Swapping side chains on a nanobody against a response regulatory domain

The surface covered by this nanobody was a patch of helices and neighbouring loops, where acidic side chains lay among hydrophobic ones. It belonged to a response regulatory domain-containing protein from Actinomycetes. Every structure and outcome described here was computed, and none was measured.

Target sequence, possibly one domain of the protein: MPRRSFSDTLERVKPPDHRCLIVDDSSAFCLAARSVLESAGMTVVGTASTLATAVQAARSSHPDLILVDIDLGGESGFDVVEALHEDDPRLTMVLVSTHDEEDFADMVEASSAIGFLPKFELSADRILQIMSRNGDGA

Starting nanobody: DVQLVESGGGVVQPGGSLRLSCVASGYTSSIAVVGWYRQAPGKEREKVAHILRSGSTDYADSAKGRFTISRDESKNTVYLQMNSLRPEDTAAYYCRAESFSYIRSYWGQGTLVTVSS

Backbone model:
Amino acid sequence: MPRRSFSDTLERVKPPDHRCLIVDDSSAFCLAARSVLESAGMTVVGTASTLATAVQAARSSHPDLILVDIDLGGESGFDVVEALHEDDPRLTMVLVSTHDEEDFADMVEASSAIGFLPKFELSADRILQIMSRNGDGA
Amino acid sequence: DVQLVESGGGVVQPGGSLRLSCVASGYTSSIAVVGWYRQAPGKEREKVAHILRSGSTDYADSAKGRFTISRDESKNTVYLQMNSLRPEDTAAYYCRAESFSYIRSYWGQGTLVTVSS
């Protein structure tokens, strides 16, 4: 009695599933981002709203992609990115914000994040585009 | 809080050199970017050069080949070495710092550079 599914085999050979952690203090954004990412085949493995909880979540859930909001209320998303990078330099992190990219261009370049994405442009395609550009030179 | 103090401005003849210094104090550990800007009379303030925390540098076209930005982390100081100065380099020069922790810019009071024959 055959046990394998044709569709399961083909899907696992082509695109990798990305495991995403979302760091944002807005539950509305976390819900919207989860919907967008999961409908594109990514897995949201968790959310966090502070530096401390983001570090713990990254250690426990082993994401390969972390979205970090620049403004976390009482904390800066840049501090979160640098703390996560110090903990594991291989983490892939993208900064997100409701503000325009021009407002933070030099800061983003100075940071350990691989890119920046305005929240209204959030999509799996844009994230994959950012990841592809940074993986291309390796 | 970050405070920036510029020094090294003065009067110099065309072709001369000056070295500007920007000393940072206060909560400096989160400084991500330090840049030099200038504003000539009647003109908008423009970037001259910047240095990132990583050590990467960038220069405006008007500064390339003549100006060098560098950093001494042990003194919390960023330098702008300006060579082959021209009258159009006459301006007030300002140091700017951007901090990860405060998501804002800090500016010095400026130092005046005058290039005249």

Residues are numbered sequentially along each chain, without an antibody numbering scheme. In the starting model, the nanobody's CDR3 loop placed F100, S101 and I103 against the target, with E98 near the target's D106. V33 in CDR1 and L52 in CDR2 added packing, while framework K47 and CDR2 R53 formed salt bridges to the target's D106 and E82, respectively. Each candidate was compared with the template, meaning the best design so far, and every swap was in the nanobody.

For S101→G in CDR3, the model indicated severely impaired binding. Serine had formed a hydrogen bond with the target's D79, whereas the glycine candidate had no reliable bound pose. Glycine lacks a hydroxyl to offer a carboxylate and also loosens the backbone, and either effect could have contributed.

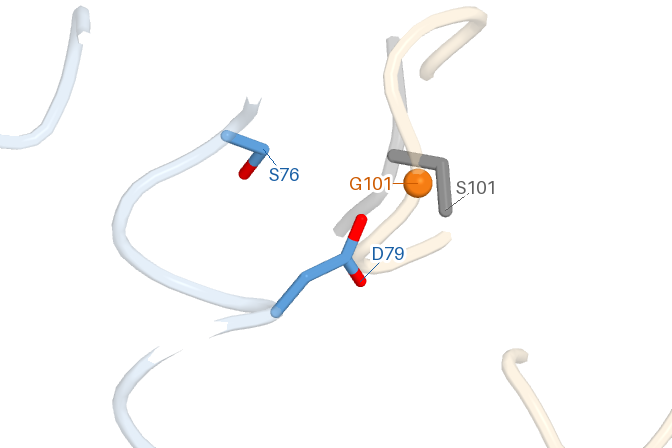
S101→G beside target S76 and D79, with the old side chain in gray, the new one in orange and target residues in blue. Only one of the repeated predictions is pictured each time, with dashes for its possible hydrogen bonds; the discussion ignores those that don't recur across predictions.

F100→I, also in CDR3, was a large predicted loss for binding. Phenylalanine had nestled against the target's F78, E82, M107, A110 and S111, with its backbone hydrogen-bonded to S76. With isoleucine, the nanobody could not be placed confidently. Greasiness alone was apparently insufficient, as a short, branched side chain cannot cover the same area as a flat ring.

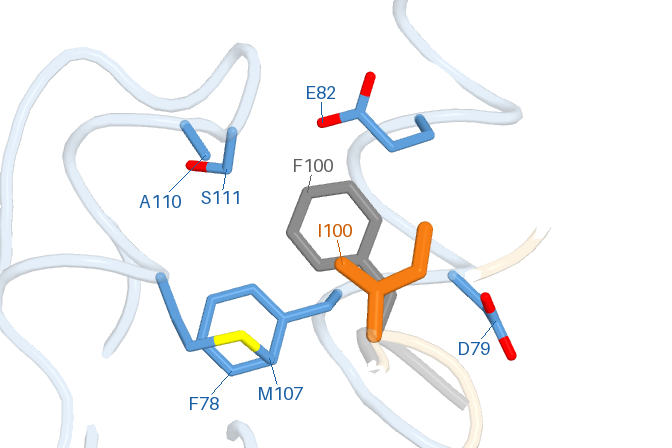
F100→I overlaid on the template's pose, with target F78, E82, M107, A110 and S111.

Against the target, the S30→D candidate was predicted to perform on par with the template. Neither residue made a lasting contact from this CDR1 position, which may be why the added charge was tolerated. Elsewhere, the nanobody's V33 picked up packing against the target's M107. The template stayed unchanged.

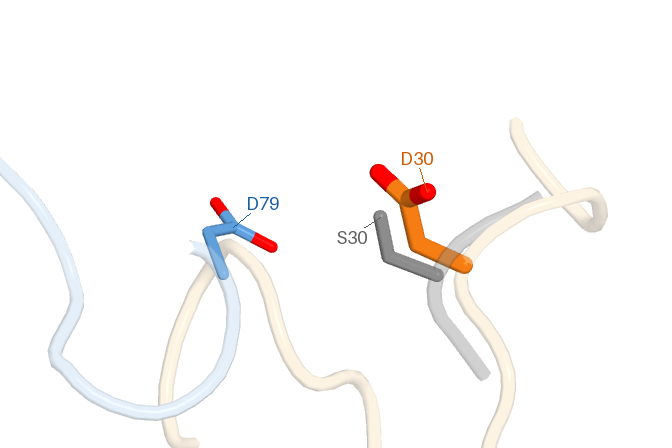
S30→D with target D79.

The computed result for A32→M with F100→K was much weaker binding. A32 in CDR1 had only grazed the target's M107 and A110, and the candidate found no dependable pose. Methionine might have crowded that spot, while lysine put a charge where the ring had packed, but the two effects could not be separated.

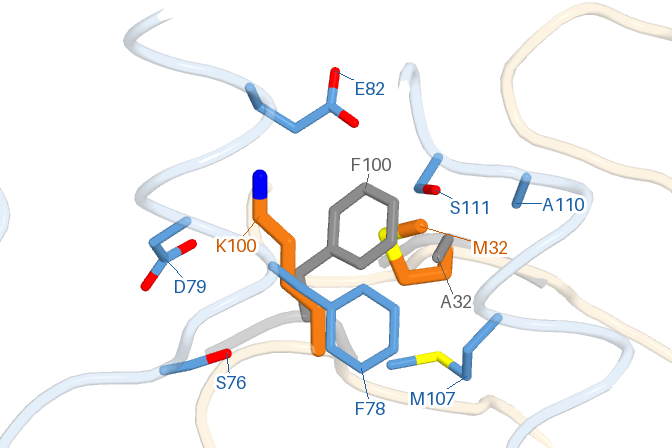
A32→M and F100→K overlaid on the template's pose, with target F78, E82, M107 and A110.

Pairing L52→A with E98→Q was a predicted loss for binding. L52 had rested on the target's E109 and A110, and E98 had sat near the like-charged D106. Removing that acid might have eased repulsion, while shortening the leucine would have sacrificed packing. The resulting pose was uncertain, and neither swap could be blamed alone.

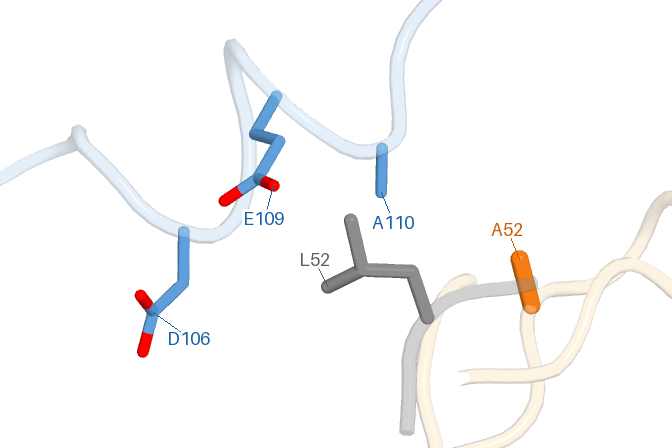
L52→A with target D106, E109 and A110.

The candidate carrying V33→A and F100→K performed far worse than the template in the prediction. It trimmed the valine that lay against the target's D106 and replaced the ring that lay against F78 and M107. No credible pose emerged, plausibly because packing was lost at one or both positions.

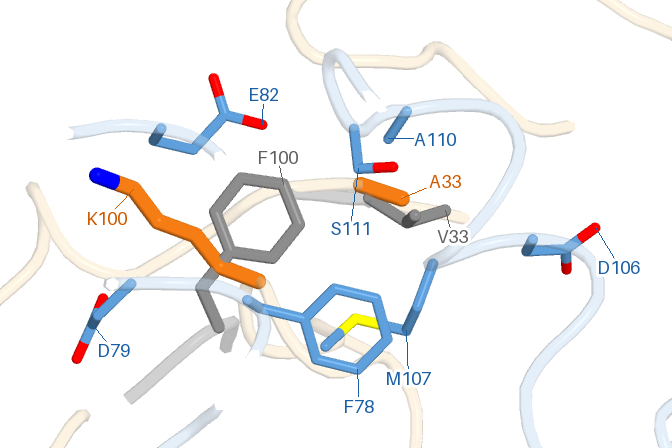
V33→A and F100→K overlaid on the template's pose, with target F78, D106, M107 and A110.

For T28→I in CDR1 with R104→K in CDR3, the model indicated improved binding. Neither position held a steady contact with the target before or after. The nanobody's V33 gained packing on the target's M107, but that had also happened with S30→D without benefit, so the contacts did not explain the result. Both swaps entered the template, with their individual contributions unknown.

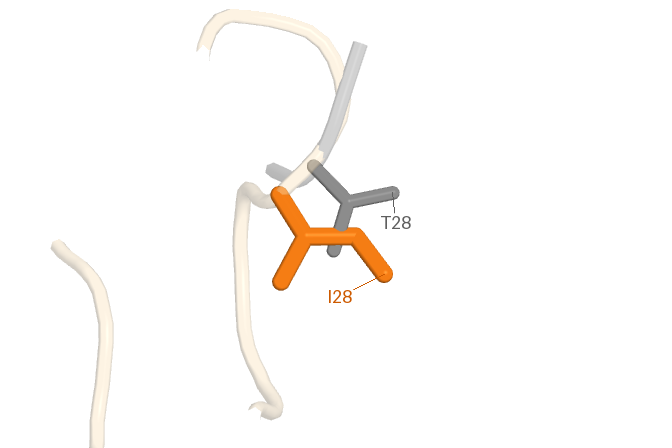
T28→I, with no target residue close enough to be drawn.

V33→M was a large computed loss for binding. Valine now lay against both D106 and M107 of the target, and methionine left the complex without a trustworthy pose. The longer, more flexible side chain probably did not fit the space that a compact one had occupied.

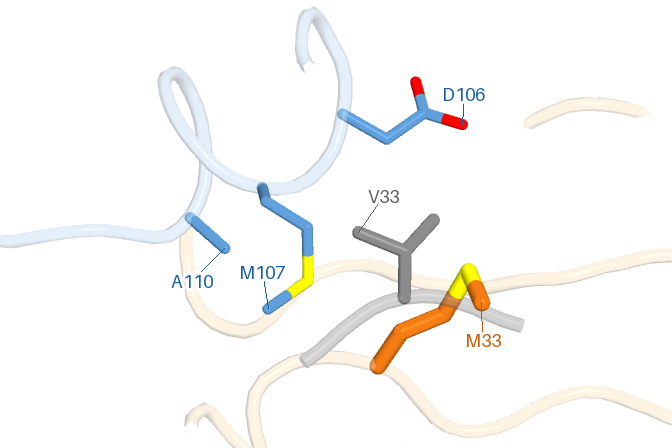
V33→M with target D106, M107 and A110.

Against the target, the L52→N candidate was predicted to fare far worse than the template. Leucine's packing on the target's E109 and A110 gave way to an unresolved pose. Asparagine is similar in size but polar, which suggested that this position needed a nonpolar surface to meet the alanine's methyl group and the glutamate's carbon chain.

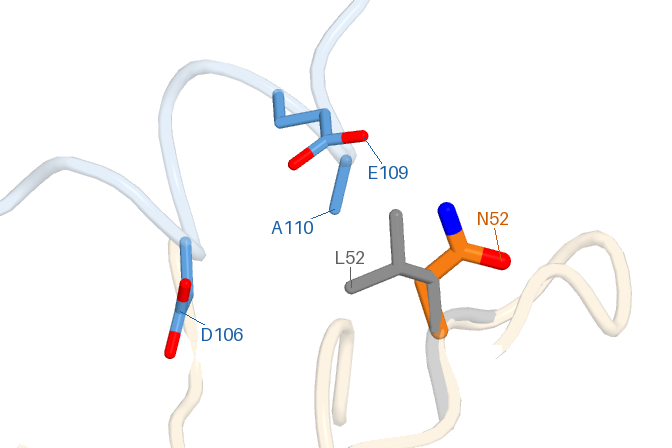
L52→N overlaid on the template's pose, with target D106, E109 and A110.

Modelling S99→R with I103→L, both in CDR3, gave sharply impaired binding. S99 had just brushed the target's M107, while I103 had packed against I70, S76 and F104. The candidate could not be positioned reliably. Arginine added bulk and charge, and leucine moved a branch point, so this pair alone could not show which mattered.

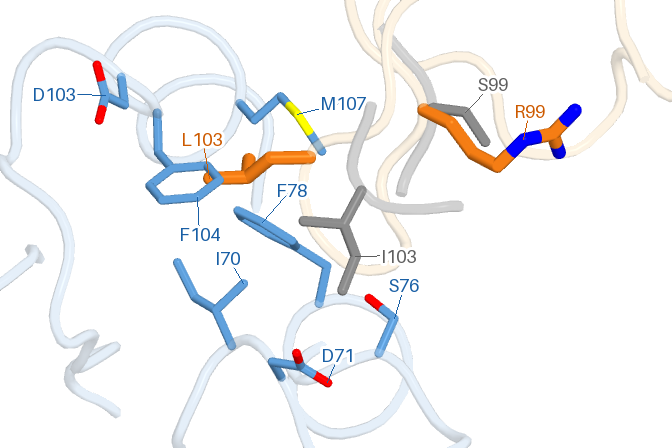
S99→R and I103→L overlaid on the template's pose, with target I70, S76, F104 and M107.

D58→S in CDR2 was a large predicted gain for binding. Neither aspartate nor serine touched the target consistently, so direct contacts offered no explanation. Removing a negative charge may have helped the nanobody approach an acidic surface, although adding one at position 30 had made little difference, and a local effect on the loop was also possible. This swap joined the template.

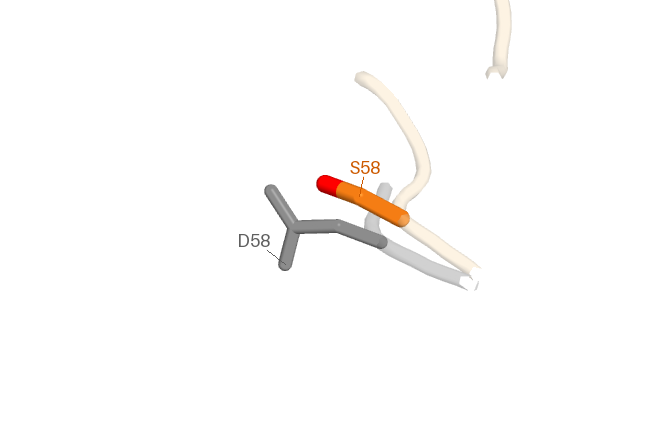
D58→S, with no target residue close enough to be drawn.

The candidate combining L52→Y and F100→I performed far worse than the template in the model. It lacked a convincing pose, where leucine had met the target's E109 and A110 and phenylalanine had met the patch around F78. Since F100→I had already been damaging alone, the result said little about tyrosine at position 52.

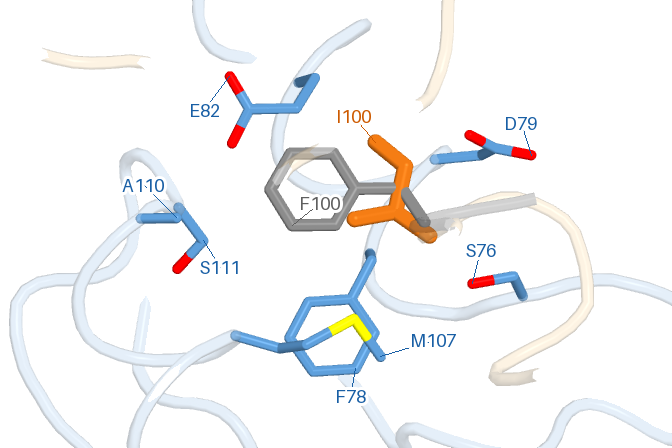
F100→I overlaid on the template's pose, with target F78, E82, M107 and A110.

For E98→D in CDR3, the computation indicated improved binding. Both acids packed on the target's M107 and sat close to its negatively charged D106, so the contacts did not reveal the cause. Aspartate is one methylene shorter and may have fitted better or held its charge in a less awkward place. The swap was carried into the template.

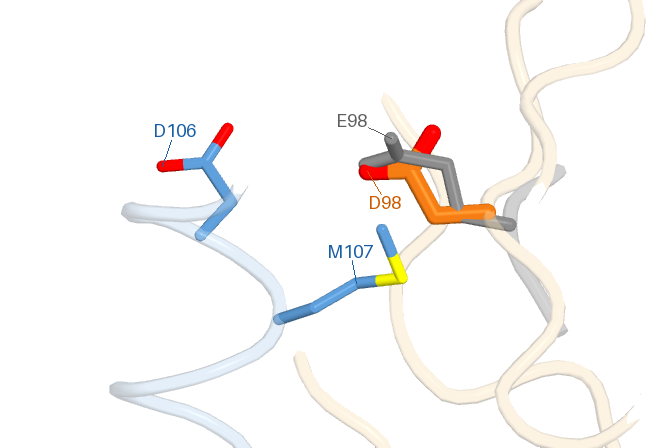
E98→D with target D106 and M107.

F100→I together with S101→R was a heavy predicted loss for binding. The ring's packing and the serine's hydrogen bond to the target's D79 were replaced by an indeterminate pose. Arginine could in principle pair with D79, but it did not rescue a candidate containing F100→I.

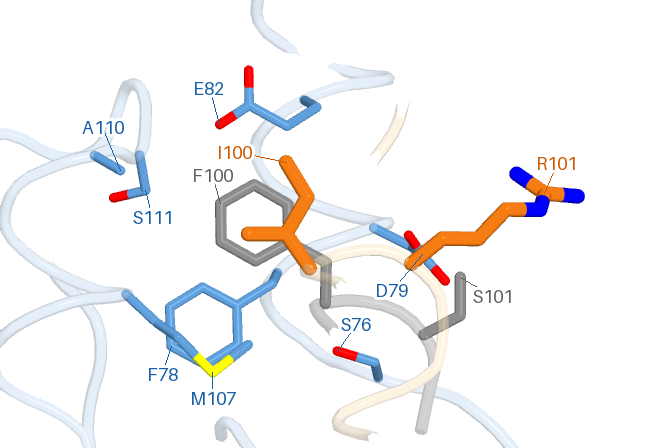
F100→I and S101→R with target F78, D79, E82 and M107.

Against the target, the S101→Q candidate was computed to perform worse than the template. Glutamine only skimmed the target's S76 and D79, and the hydrogen bond to D79 disappeared. Its amide can donate such bonds but probably reached too far for this one. Together with the glycine result, this suggested a need for a short donor.

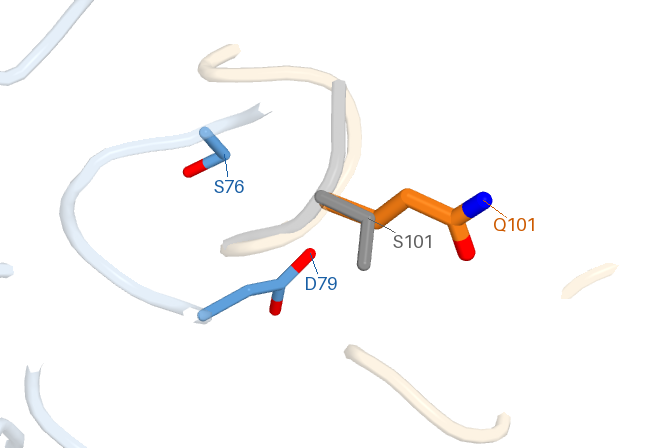
S101→Q with target S76 and D79.

The model's verdict on F100→Y with S101→N was greatly impaired binding. No firm pose replaced the contacts with the target's F78 patch and D79, although both swaps look conservative. Tyrosine's hydroxyl may have found no room, or asparagine may have missed serine's bonding geometry, but neither was tested alone.

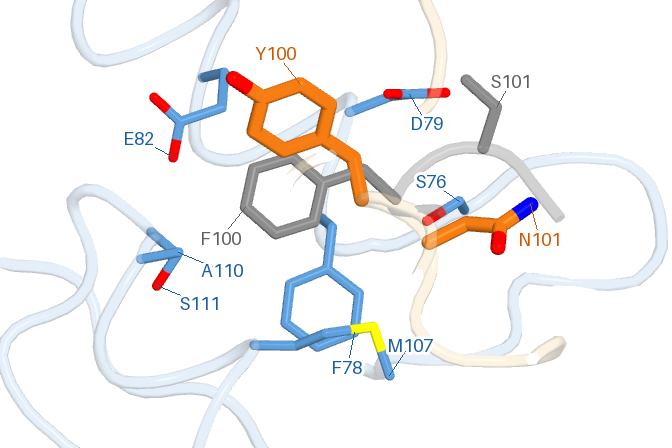
F100→Y and S101→N overlaid on the template's pose, with target F78, D79, E82 and M107.

S99→R on its own was a large predicted loss for binding. Serine had made only glancing contact with the target's M107, yet arginine left no well-defined pose. A lightly touching residue may still have little room to grow, especially into a long, charged side chain beside a methionine. This swap could therefore have accounted for the earlier loss with I103→L, leaving leucine's effect unknown.

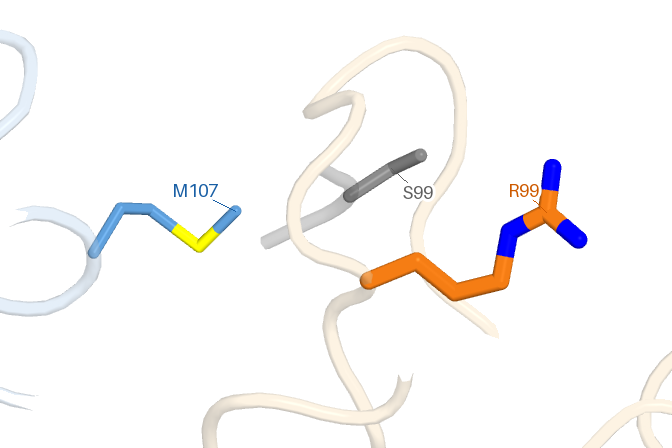
S99→R with target M107.

The best design carried T28→I, D58→S, E98→D and R104→K. It had a confidently modelled interface and was predicted to bind far better than the starting nanobody.

Final nanobody: DVQLVESGGGVVQPGGSLRLSCVASGYISSIAVVGWYRQAPGKEREKVAHILRSGSTSYADSAKGRFTISRDESKNTVYLQMNSLRPEDTAAYYCRADSFSYIKSYWGQGTLVTVSS

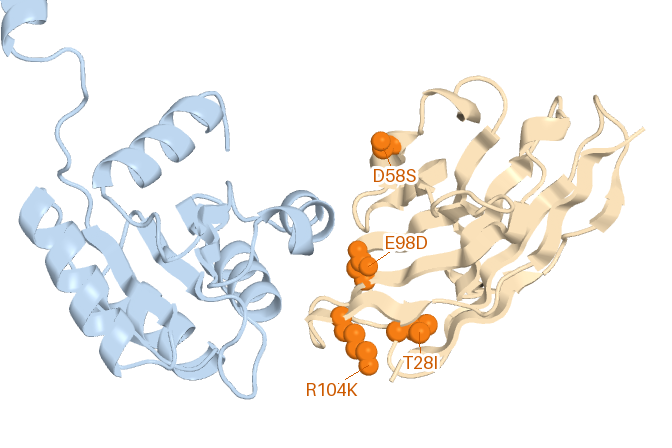
The whole final complex, with the target in pale blue, the nanobody in pale orange and side chains that differ from the start as orange spheres.

For this target, the predictions favored keeping the central contacts intact. These were the nanobody's F100 ring against the target's F78, E82, M107, A110 and S111, its backbone bond to S76, and the short hydroxyl of S101 bonded to D79. Around them, the models favored compact V33 against target D106 and M107, nonpolar L52 against E109 and A110, and aspartate over glutamate at nanobody position 98. The final interface also retained the salt bridge from K47 to target D106 and the packing of I103 on target I70, S76 and F104, though neither was tested in isolation.

The swaps to avoid, by these predictions, were those that removed the ring at nanobody position 100, deleted or lengthened the donor at 101, lengthened the side chain at 33, made 52 polar or put arginine at 99. The other computed gains came from positions with no steady target contact, through serine at 58 and the pairing of isoleucine at 28 with lysine at 104.